Scientist: The target is an ASCH domain-containing protein from bacteria: MPALSIRQPWAWLIVHGHKDIENRDWPTNFRGRLLVHAGQTMARRYYDETCEELLRMGLLPASMPAYEDLPRGGFVGWAHVTDCRQHHPSPWKQDGSHGFVLRDSSPIPFVPFKGRLGFFNVPKEAVPS

The starting antibody Fv is: VH: EVQLVQSGAEVKKPGASVKVSCKASGYISDKYVIHWVRQAPGQGLEWIGGINFDSGYTVYRRKFQGRVTMTADTSTSTVYMELSSLRSEDTAVYYCARPEGTIGLPVWGQGTLVTVSS VL: DVQVTQSPSSLSASVGDRVTITCRSSQSLRYENGKNLLSWYLHKPGKAPQLLIYEASSRASGVPDRFSGSGSGTDFTLTISSLQPEDFATYYCMQNLKLPLTFGQGTKVEIK

A model of the two together, with the target as the first chain:
């Protein structure tokens, strides 16, 4: 199963359907179901600054977990990569990035797992269902 | 479709507190954020702070830290801004407004005049 | 904090005139999506501010074509191509790149 490591809190925002773009400086031809891995690193200042940015923009979900409650260093859910675009109207799209367009996201119970750079393959038995 | 309706004008004495309400009407599927902005007579617009309606997460402008409290009542779709230890300089029209992504503040309440005088 | 400065503070104009208001930011307002997060508002006494221009150059829904915005980075301009009687008001720019949200001091457009 292909997986991608994404920094918190962005991984949470993706698997709960709030964020529909994953920005990368490299393109992909991959399309299909993606296992979302939450990266290990998230400084408290980074989390606080991210919440302030989302508050400013009116994009902060009510259910956004506290810093202490965000799982890190493992699988957090699924997304479906439908496209890879250099231009997209989503407020989540960064200028100059390759935006992986995401649909049908869903969370799973946290599964600890060491992440890797880029897309990586995961045995099916590493996650339930 | 979202409308913001604020409570009526208030007259207060120095040292008192005021609590202004902002009721959202119209339905949207996402939870929303409310910002508060004021304008004193002869002055420009000044941001006070913002609140995430459902979580109660708040950010206040440093100058108001310790005097302002923002709260929300999800059952009535209403946010509140309370300003304490009022001074004559706090005389202003207080607005609630809804941010929208990179657009800024497209939706505003009608404003609430708060007058602080002895 | 990001400082935003408007010029002029006031101006007198006649119906039909072309009016130009400038706004300068203490730092670039270019956001990650390539847009400049600078908005323009019209404000009349007793009324709420009204959004005119967002992302420096995009006109808000229902705003007449005579209003246009331009600029990038730190320098921005609001232009009213042919001033109408309802356009006599105070105009504000606002940066929405960072908290605190900050407004210019305003430009009062008065009838000549």
């Amino acid at each position: 199963m292909p997986a991608l490591s994404i920094r918190q809190p962005w991984a949470w925002l993706i698997v709960h359907g709030h964020k529909d773009i994953e920005n990368r400086d490299w393109p992909t031809n991959f399309r299909g179901r993606l296992l979302v891995h939450a990266g290990q690193t998230m400084a408290r200042r980074y989390y606080d600054e991210t919440c302030e940015e989302l508050l400013r923009m009116g994009l902060l979900p009510a259910s956004m977990p506290a810093y202490e409650d965000l799982p890190r260093g493992g699988f957090v859910g699924w997304a479906h990569v439908t496209d890879c675009r250099q231009h997209h109207p989503s407020p989540w799209k960064q200028d100059g990035s390759h935006g992986f367009v995401l649909r049908d996201s869903s969370p799973i119970p946290f599964v600890p797992f060491k992440g890797r750079l880029g897309f990586f393959n995961v045995p099916k038995e590493a996650v339930p269902s | 479709e979202v409308q913001l309706v604020q409570s009526g004008a208030e007259v207060k004495k120095p040292g008192a507190s005021v609590k202004v309400s902002c009721k959202a009407s119209g339905y949207i599927s996402d939870k929303y954020v409310i910002h508060w902005v004021r304008q004193a007579p002869g002055q420009g617009l000044e941001w006070i702070g913002g609140i995430n309606f459902d979580s109660g997460y708040t950010v206040y402008r440093r100058k108001f830290q310790g005097r302002v409290t923002m709260t929300a009542d999800t059952s009535t779709s209403t946010v509140y801004m309370e300003l304490s230890s009022l001074r004559s300089e706090d005389t202003a029209v207080y607005y609630c407004a809804r941010p929208e992504g990179t657009i800024g503040l497209p939706v505003w309440g009608q404003g609430t005049l708060v007058t602080v005088s002895s | 904090d990001v400082q935003v400065t408007q010029s002029p503070s006031s101006l007198s104009a006649s119906v039909g005139d072309r009016v130009t208001i400038t706004c300068r930011s203490s730092q670039s307002l270019r956001y990650e999506n390539g847009k400049n997060l600078l908005s323009w508002y019209l404000h009349k006494p007793g009324k709420a501010p009204q959004l005119l221009i967002y992302e420096a150059s995009s006109r808000a829904s229902g705003v007449p074509d005579r209003f246009s915005g331009s600029g990038s980075g730190t320098d921005f301009t609001l232009t009213i191509s042919s001033l109408q009687p309802e356009d006599f008001a105070t105009y504000y720019c606002m940066q929405n790149l960072k908290l605190p949200l900050t407004f210019g001091q305003g430009t009062k457009v008065e009838i000549k």

Every structure and binding outcome here is a prediction from modeled complexes, not a measurement.

Numbering sequentially along each chain, heavy-chain Gly101 in CDR-H3 shares a backbone hydrogen bond with target Met57. Does G101T tighten or loosen binding?

Colleague: It tightens it, by the prediction, and this design becomes the reference. Threonine keeps the bond and packs against target Leu59 and Pro91, probably filling space that glycine leaves empty.

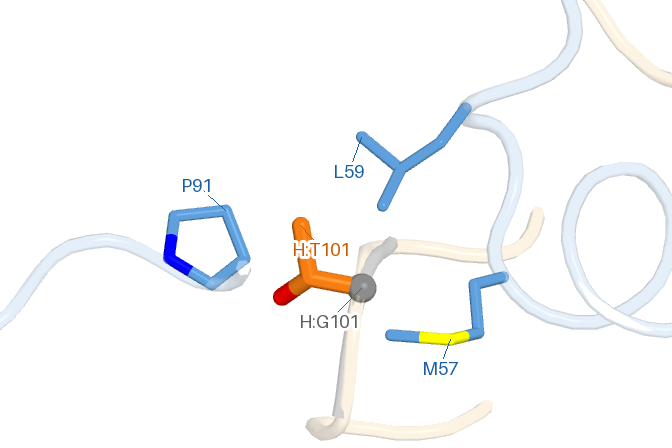
Heavy-chain G101T with target Met57, Leu59 and Pro91, showing the old residue in gray, the new in orange and the target in blue. Throughout, dashed lines are the polar contacts of just the one model drawn; a bond that most other predictions lack is treated as absent in the text.

Scientist: Heavy-chain Lys31 in CDR-H1 only grazes target Gly58. Is K31E beneficial, detrimental or neutral?

Colleague: Strongly detrimental in the model, which cannot place the antibody reliably. The added negative charge may be unwelcome, but there are no dependable contacts to confirm that.

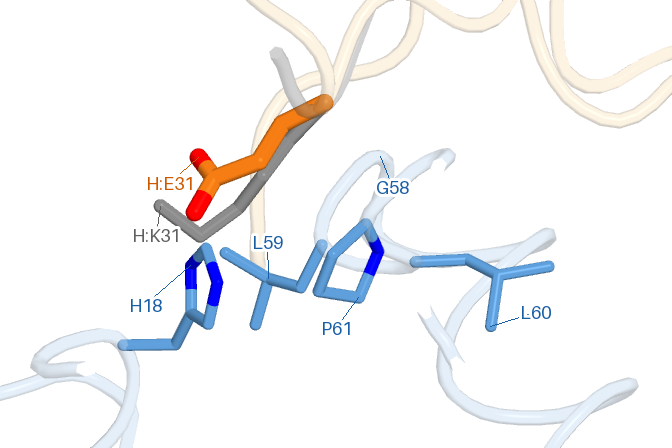
Heavy-chain K31E with target His18, Gly58 and Leu59.

Scientist: Light-chain Leu101 in CDR-L3 rests against target Arg56. Would L101I make the complex more or less stable?

Colleague: Less stable, as computed. Isoleucine makes no consistent target contact. It branches closer to the backbone, which may keep it from reaching the arginine.

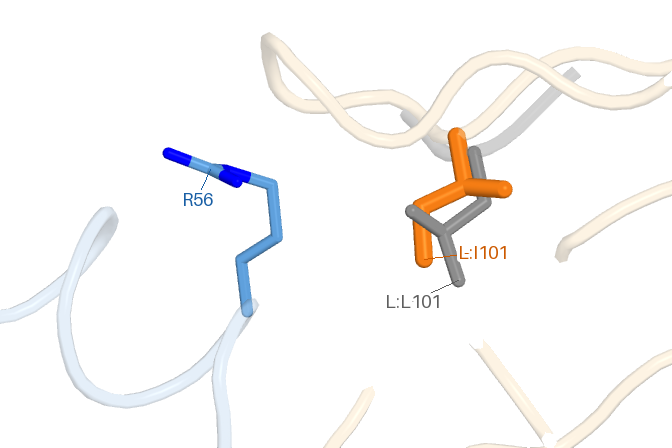
Light-chain L101I with target Arg56.

Scientist: Heavy-chain Thr102 in CDR-H3 just brushes target Met57. T102V: keep or toss?

Colleague: Toss; predicted binding is much worse, and no reliable arrangement emerges. Valine has nearly the same shape, so threonine's hydroxyl may support the loop or favor exposure to water.

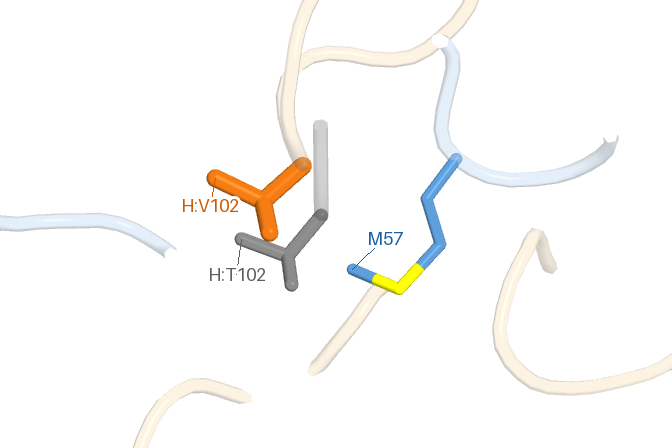
Heavy-chain T102V with target Met57.

Scientist: Heavy-chain Pro99 in CDR-H3 lies against target Met57 and Gly58. With P99G, is binding tightened or loosened?

Colleague: Greatly loosened, the model suggests, and the antibody's placement becomes uncertain. Trading a rigid ring for flexible glycine probably costs both packing and loop shape.

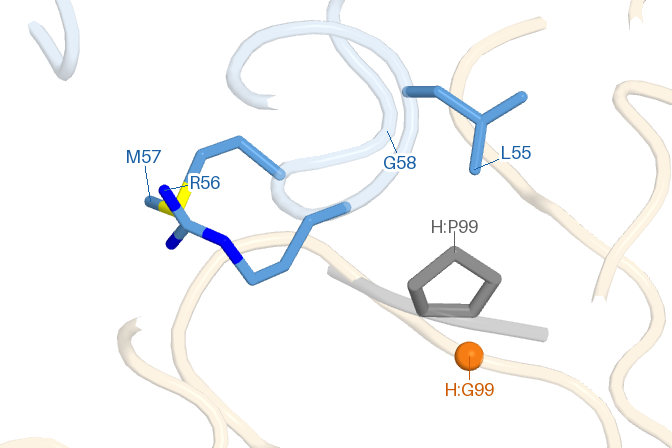
Heavy-chain P99G with target Met57 and Gly58.

Scientist: Heavy-chain Asn52 in CDR-H2 touches target Leu60 and hydrogen-bonds to its backbone. Which label fits N52Q: beneficial, detrimental or neutral?

Colleague: Beneficial, as predicted by the model, so it joins G101T in the reference. Glutamine preserves both interactions and also reaches target Ala62. Its extra methylene may let the same amide group sit more comfortably.

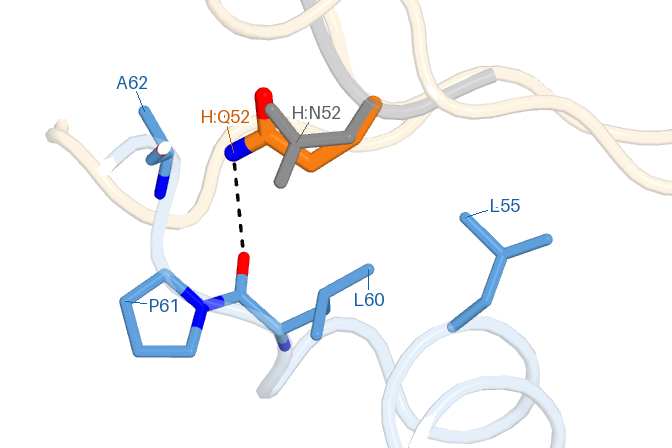
Heavy-chain N52Q with target Leu60 and Ala62.

Scientist: Light-chain Tyr31 in CDR-L1 hydrogen-bonds to target Glu53 and leans on target Met57. With Y31M, is the complex more or less stable?

Colleague: Far less stable in the prediction. Methionine finds no lasting contact. Light-chain Arg30 loses its salt bridge to target Asp95, and heavy-chain His35 its bond to target Arg56. Light-chain Asn33 now meets target Gln94 and Asp95, and light-chain Glu32 escapes the like charge of target Glu53, but that does not compensate. Tyrosine's ring and hydroxyl likely anchor this side.

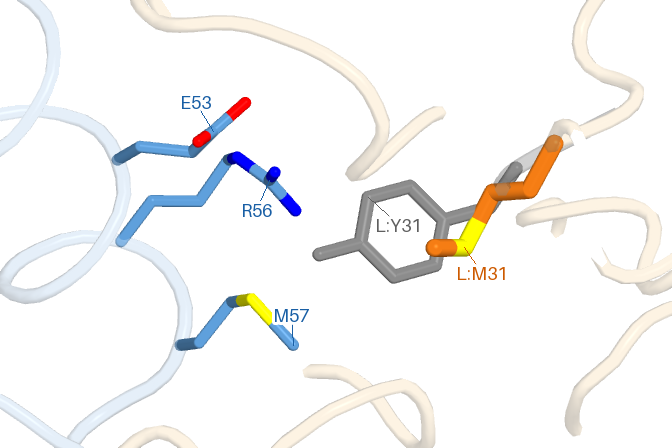
Light-chain Y31M with target Glu53, Arg56 and Met57.

Scientist: Heavy-chain Ile51 in CDR-H2 hardly reaches target Leu55. Keep or toss I51W?

Colleague: Toss; modeled binding worsens. Tryptophan's contact is just as marginal, and heavy-chain His35 loses its bond to target Arg56. The bulk may displace neighboring residues.

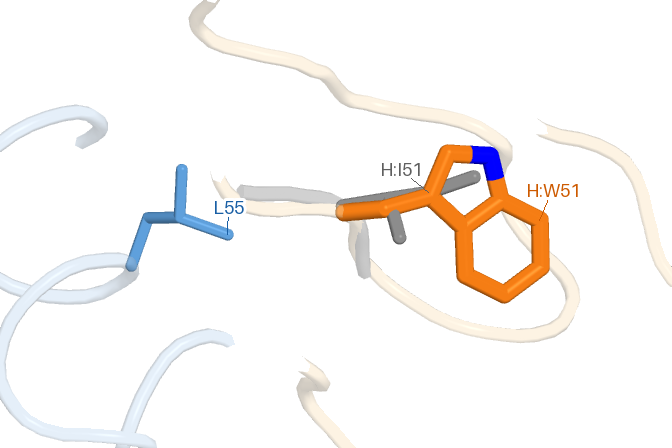
Heavy-chain I51W with target Leu55.

Scientist: Heavy-chain Tyr57 in CDR-H2 covers target Cys51, Leu55 and Leu60. Does Y57F tighten or loosen binding?

Colleague: Seemingly neither, by the prediction, so the reference retains tyrosine. Phenylalanine covers the same hydrophobic patch, suggesting the hydroxyl is dispensable.

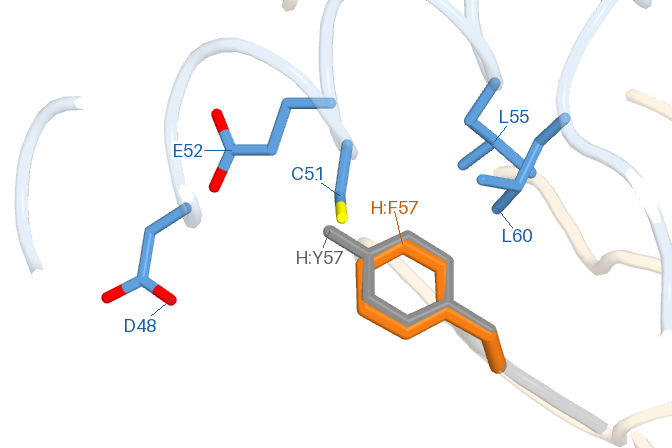
Heavy-chain Y57F with target Cys51, Leu55 and Leu60.

Scientist: Heavy-chain His35 in CDR-H1 hydrogen-bonds to the backbone of target Arg56. Is H35F beneficial, detrimental or neutral?

Colleague: Detrimental, as modeled. Phenylalanine cannot form that bond and only skims the arginine. Light-chain Tyr31 gains packing against target Glu53, but heavy-chain Val33, Asp54 and Tyr57 lose contact with target Gly58, Ala62 and Cys51, respectively. The histidine probably helps seat the heavy chain.

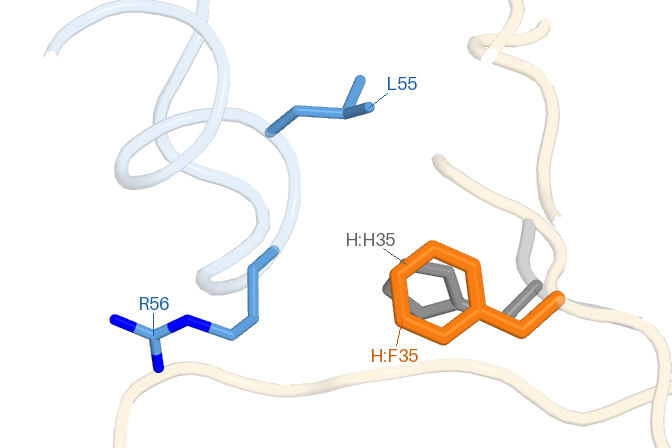
Heavy-chain H35F with target Leu55 and Arg56.

Scientist: In the current reference, heavy-chain Lys31 lies along target His18 and Leu59. Would K31N leave the complex more or less stable?

Colleague: About equally stable, as computed, and lysine stays. Asparagine holds on to target Leu59 only, so neither the positive charge nor the histidine contact appears essential.

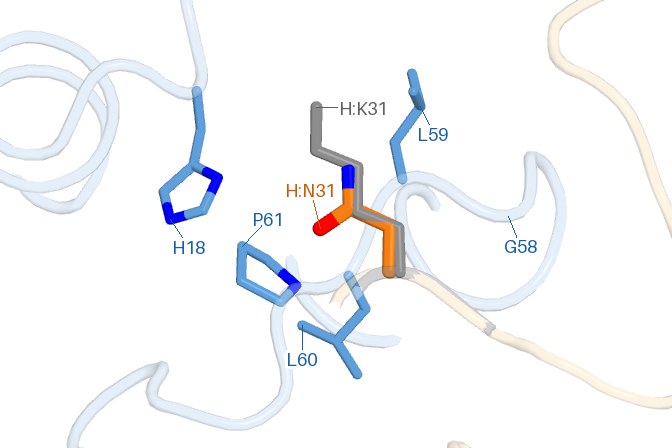
Heavy-chain K31N with target His18 and Leu59.

Scientist: Back to heavy-chain Tyr57, on target Cys51, Leu55 and Leu60. Y57S: keep or toss?

Colleague: Toss; expected binding falls sharply. Serine scarcely reaches the two leucines and is probably too small and polar to cover the patch.

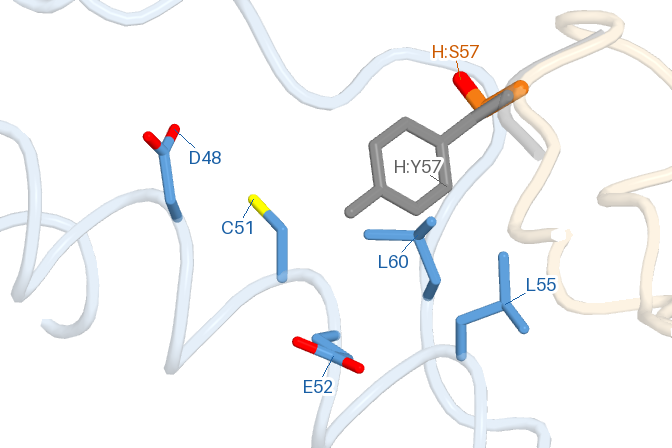
Heavy-chain Y57S with target Cys51, Leu55 and Leu60.

Scientist: Heavy-chain Asp54 in CDR-H2 sits against target Ala62. With D54W, is binding tightened or loosened?

Colleague: Tightened, according to the model, and D54W enters the reference. Tryptophan touches the same alanine, while heavy-chain Gln52 and Ser55 stop doing so. The contacts alone do not explain the gain, though a broad ring may suit alanine's methyl group better than a charge does.

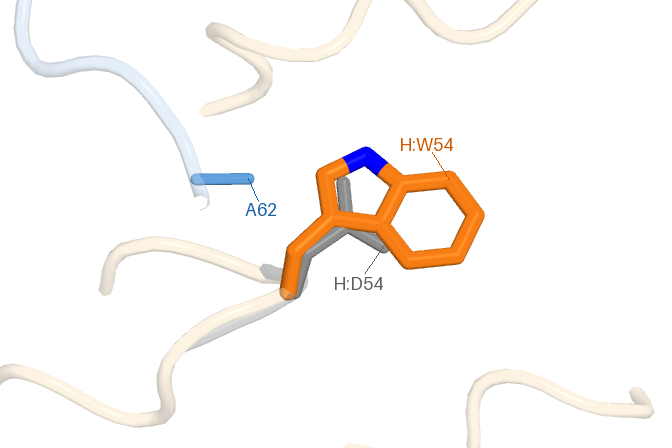
Heavy-chain D54W with target Ala62.

Scientist: Heavy-chain Pro99 now rests on target Met57. Would you call P99K beneficial, detrimental or neutral?

Colleague: Severely detrimental in the prediction. Lysine contacts target Arg56 and hydrogen-bonds to its backbone, but heavy-chain His35 loses its own bond there, and heavy-chain Lys31 loses contact with target Leu60. As with glycine, the loop may need proline's constraint.

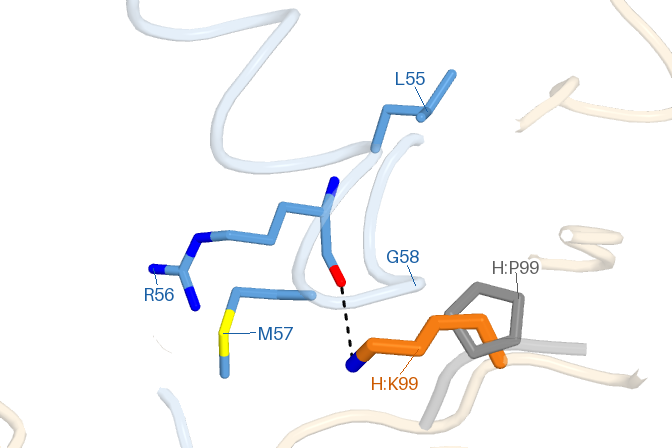
Heavy-chain P99K with target Arg56 and Met57.

Scientist: Heavy-chain Val59 in CDR-H2 nestles against target Glu52 and Leu55. If V59W goes in, is the complex more or less stable?

Colleague: Much less stable, as modeled, with no trustworthy binding geometry. Tryptophan is probably too large for this spot against the target helix.

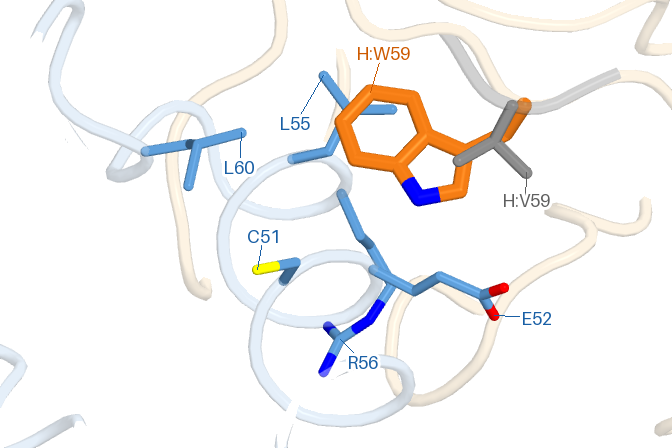
Heavy-chain V59W, overlaid on the reference's pose, with target Glu52 and Leu55.

Scientist: Heavy-chain Tyr57 still spans target Cys51, Leu55 and Leu60. Keep or toss Y57I?

Colleague: Toss; predicted binding is far weaker. Isoleucine retains only target Leu60, although light-chain Tyr31 gains packing against target Glu53. A short, branched side chain apparently cannot stretch across the patch, even when hydrophobic.

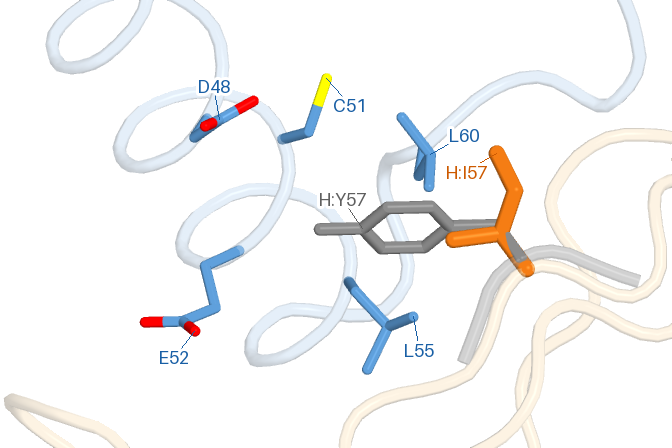
Heavy-chain Y57I with target Cys51, Leu55 and Leu60.

Scientist: On that same patch, does heavy-chain Y57M tighten or loosen binding?

Colleague: It loosens it greatly in the model. Yet methionine touches target Cys51, Leu55 and Leu60, and heavy-chain Gln52 regains target Ala62, so the contacts do not account for the drop. Since phenylalanine is tolerated, a flat, rigid ring is likely what matters.

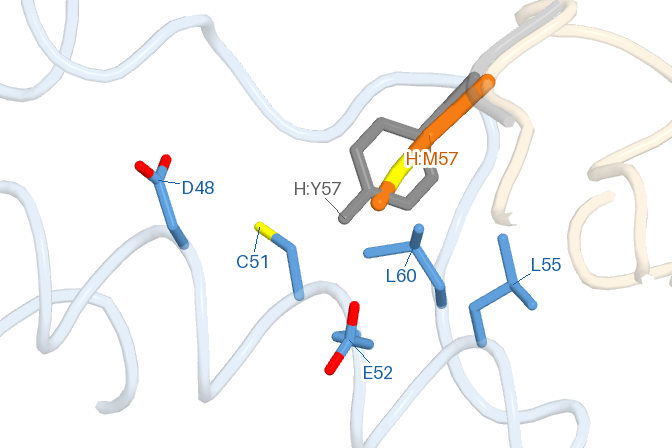
Heavy-chain Y57M with target Cys51, Leu55 and Leu60.

Scientist: Which design is best overall?

Colleague: Heavy-chain G101T+N52Q+D54W, which has a confidently modeled interface and is predicted to bind far better than the start: VH: EVQLVQSGAEVKKPGASVKVSCKASGYISDKYVIHWVRQAPGQGLEWIGGIQFWSGYTVYRRKFQGRVTMTADTSTSTVYMELSSLRSEDTAVYYCARPETTIGLPVWGQGTLVTVSS VL: DVQVTQSPSSLSASVGDRVTITCRSSQSLRYENGKNLLSWYLHKPGKAPQLLIYEASSRASGVPDRFSGSGSGTDFTLTISSLQPEDFATYYCMQNLKLPLTFGQGTKVEIK

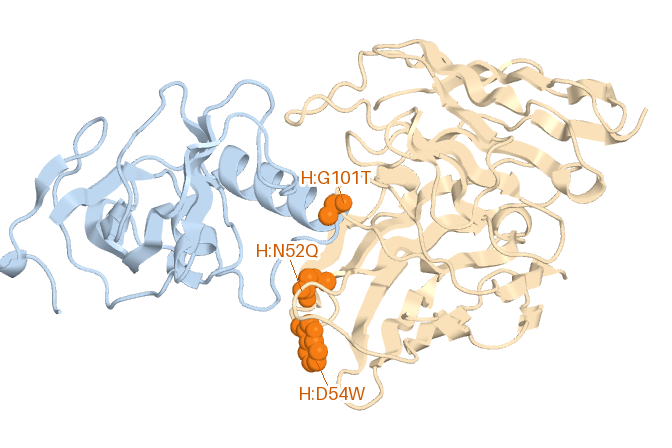
The whole final complex, with the target in pale blue, the antibody in pale orange and heavy-chain G101T+N52Q+D54W as orange spheres.

Scientist: What does this target want from a binder?

Colleague: The predictions favor close packing and hydrogen bonds to the backbone along the target's helix and loop from Cys51 to Ala62. On the heavy chain, that means an aromatic ring at 57, compact valine at 59, proline at 99, and hydrogen-bonding histidine at 35 and glutamine at 52. Threonine at 101 adds packing, and tryptophan is preferred to aspartate at 54. On the light chain, they favor tyrosine at 31 against target Glu53 and Met57, and leucine at 101 against target Arg56.

They argue against tryptophan at heavy-chain 51 or 59, glutamate at heavy-chain 31, and nonaromatic replacements at heavy-chain 57. Even conservative substitutions deserve caution, since light-chain L101I and heavy-chain T102V both weaken predicted binding.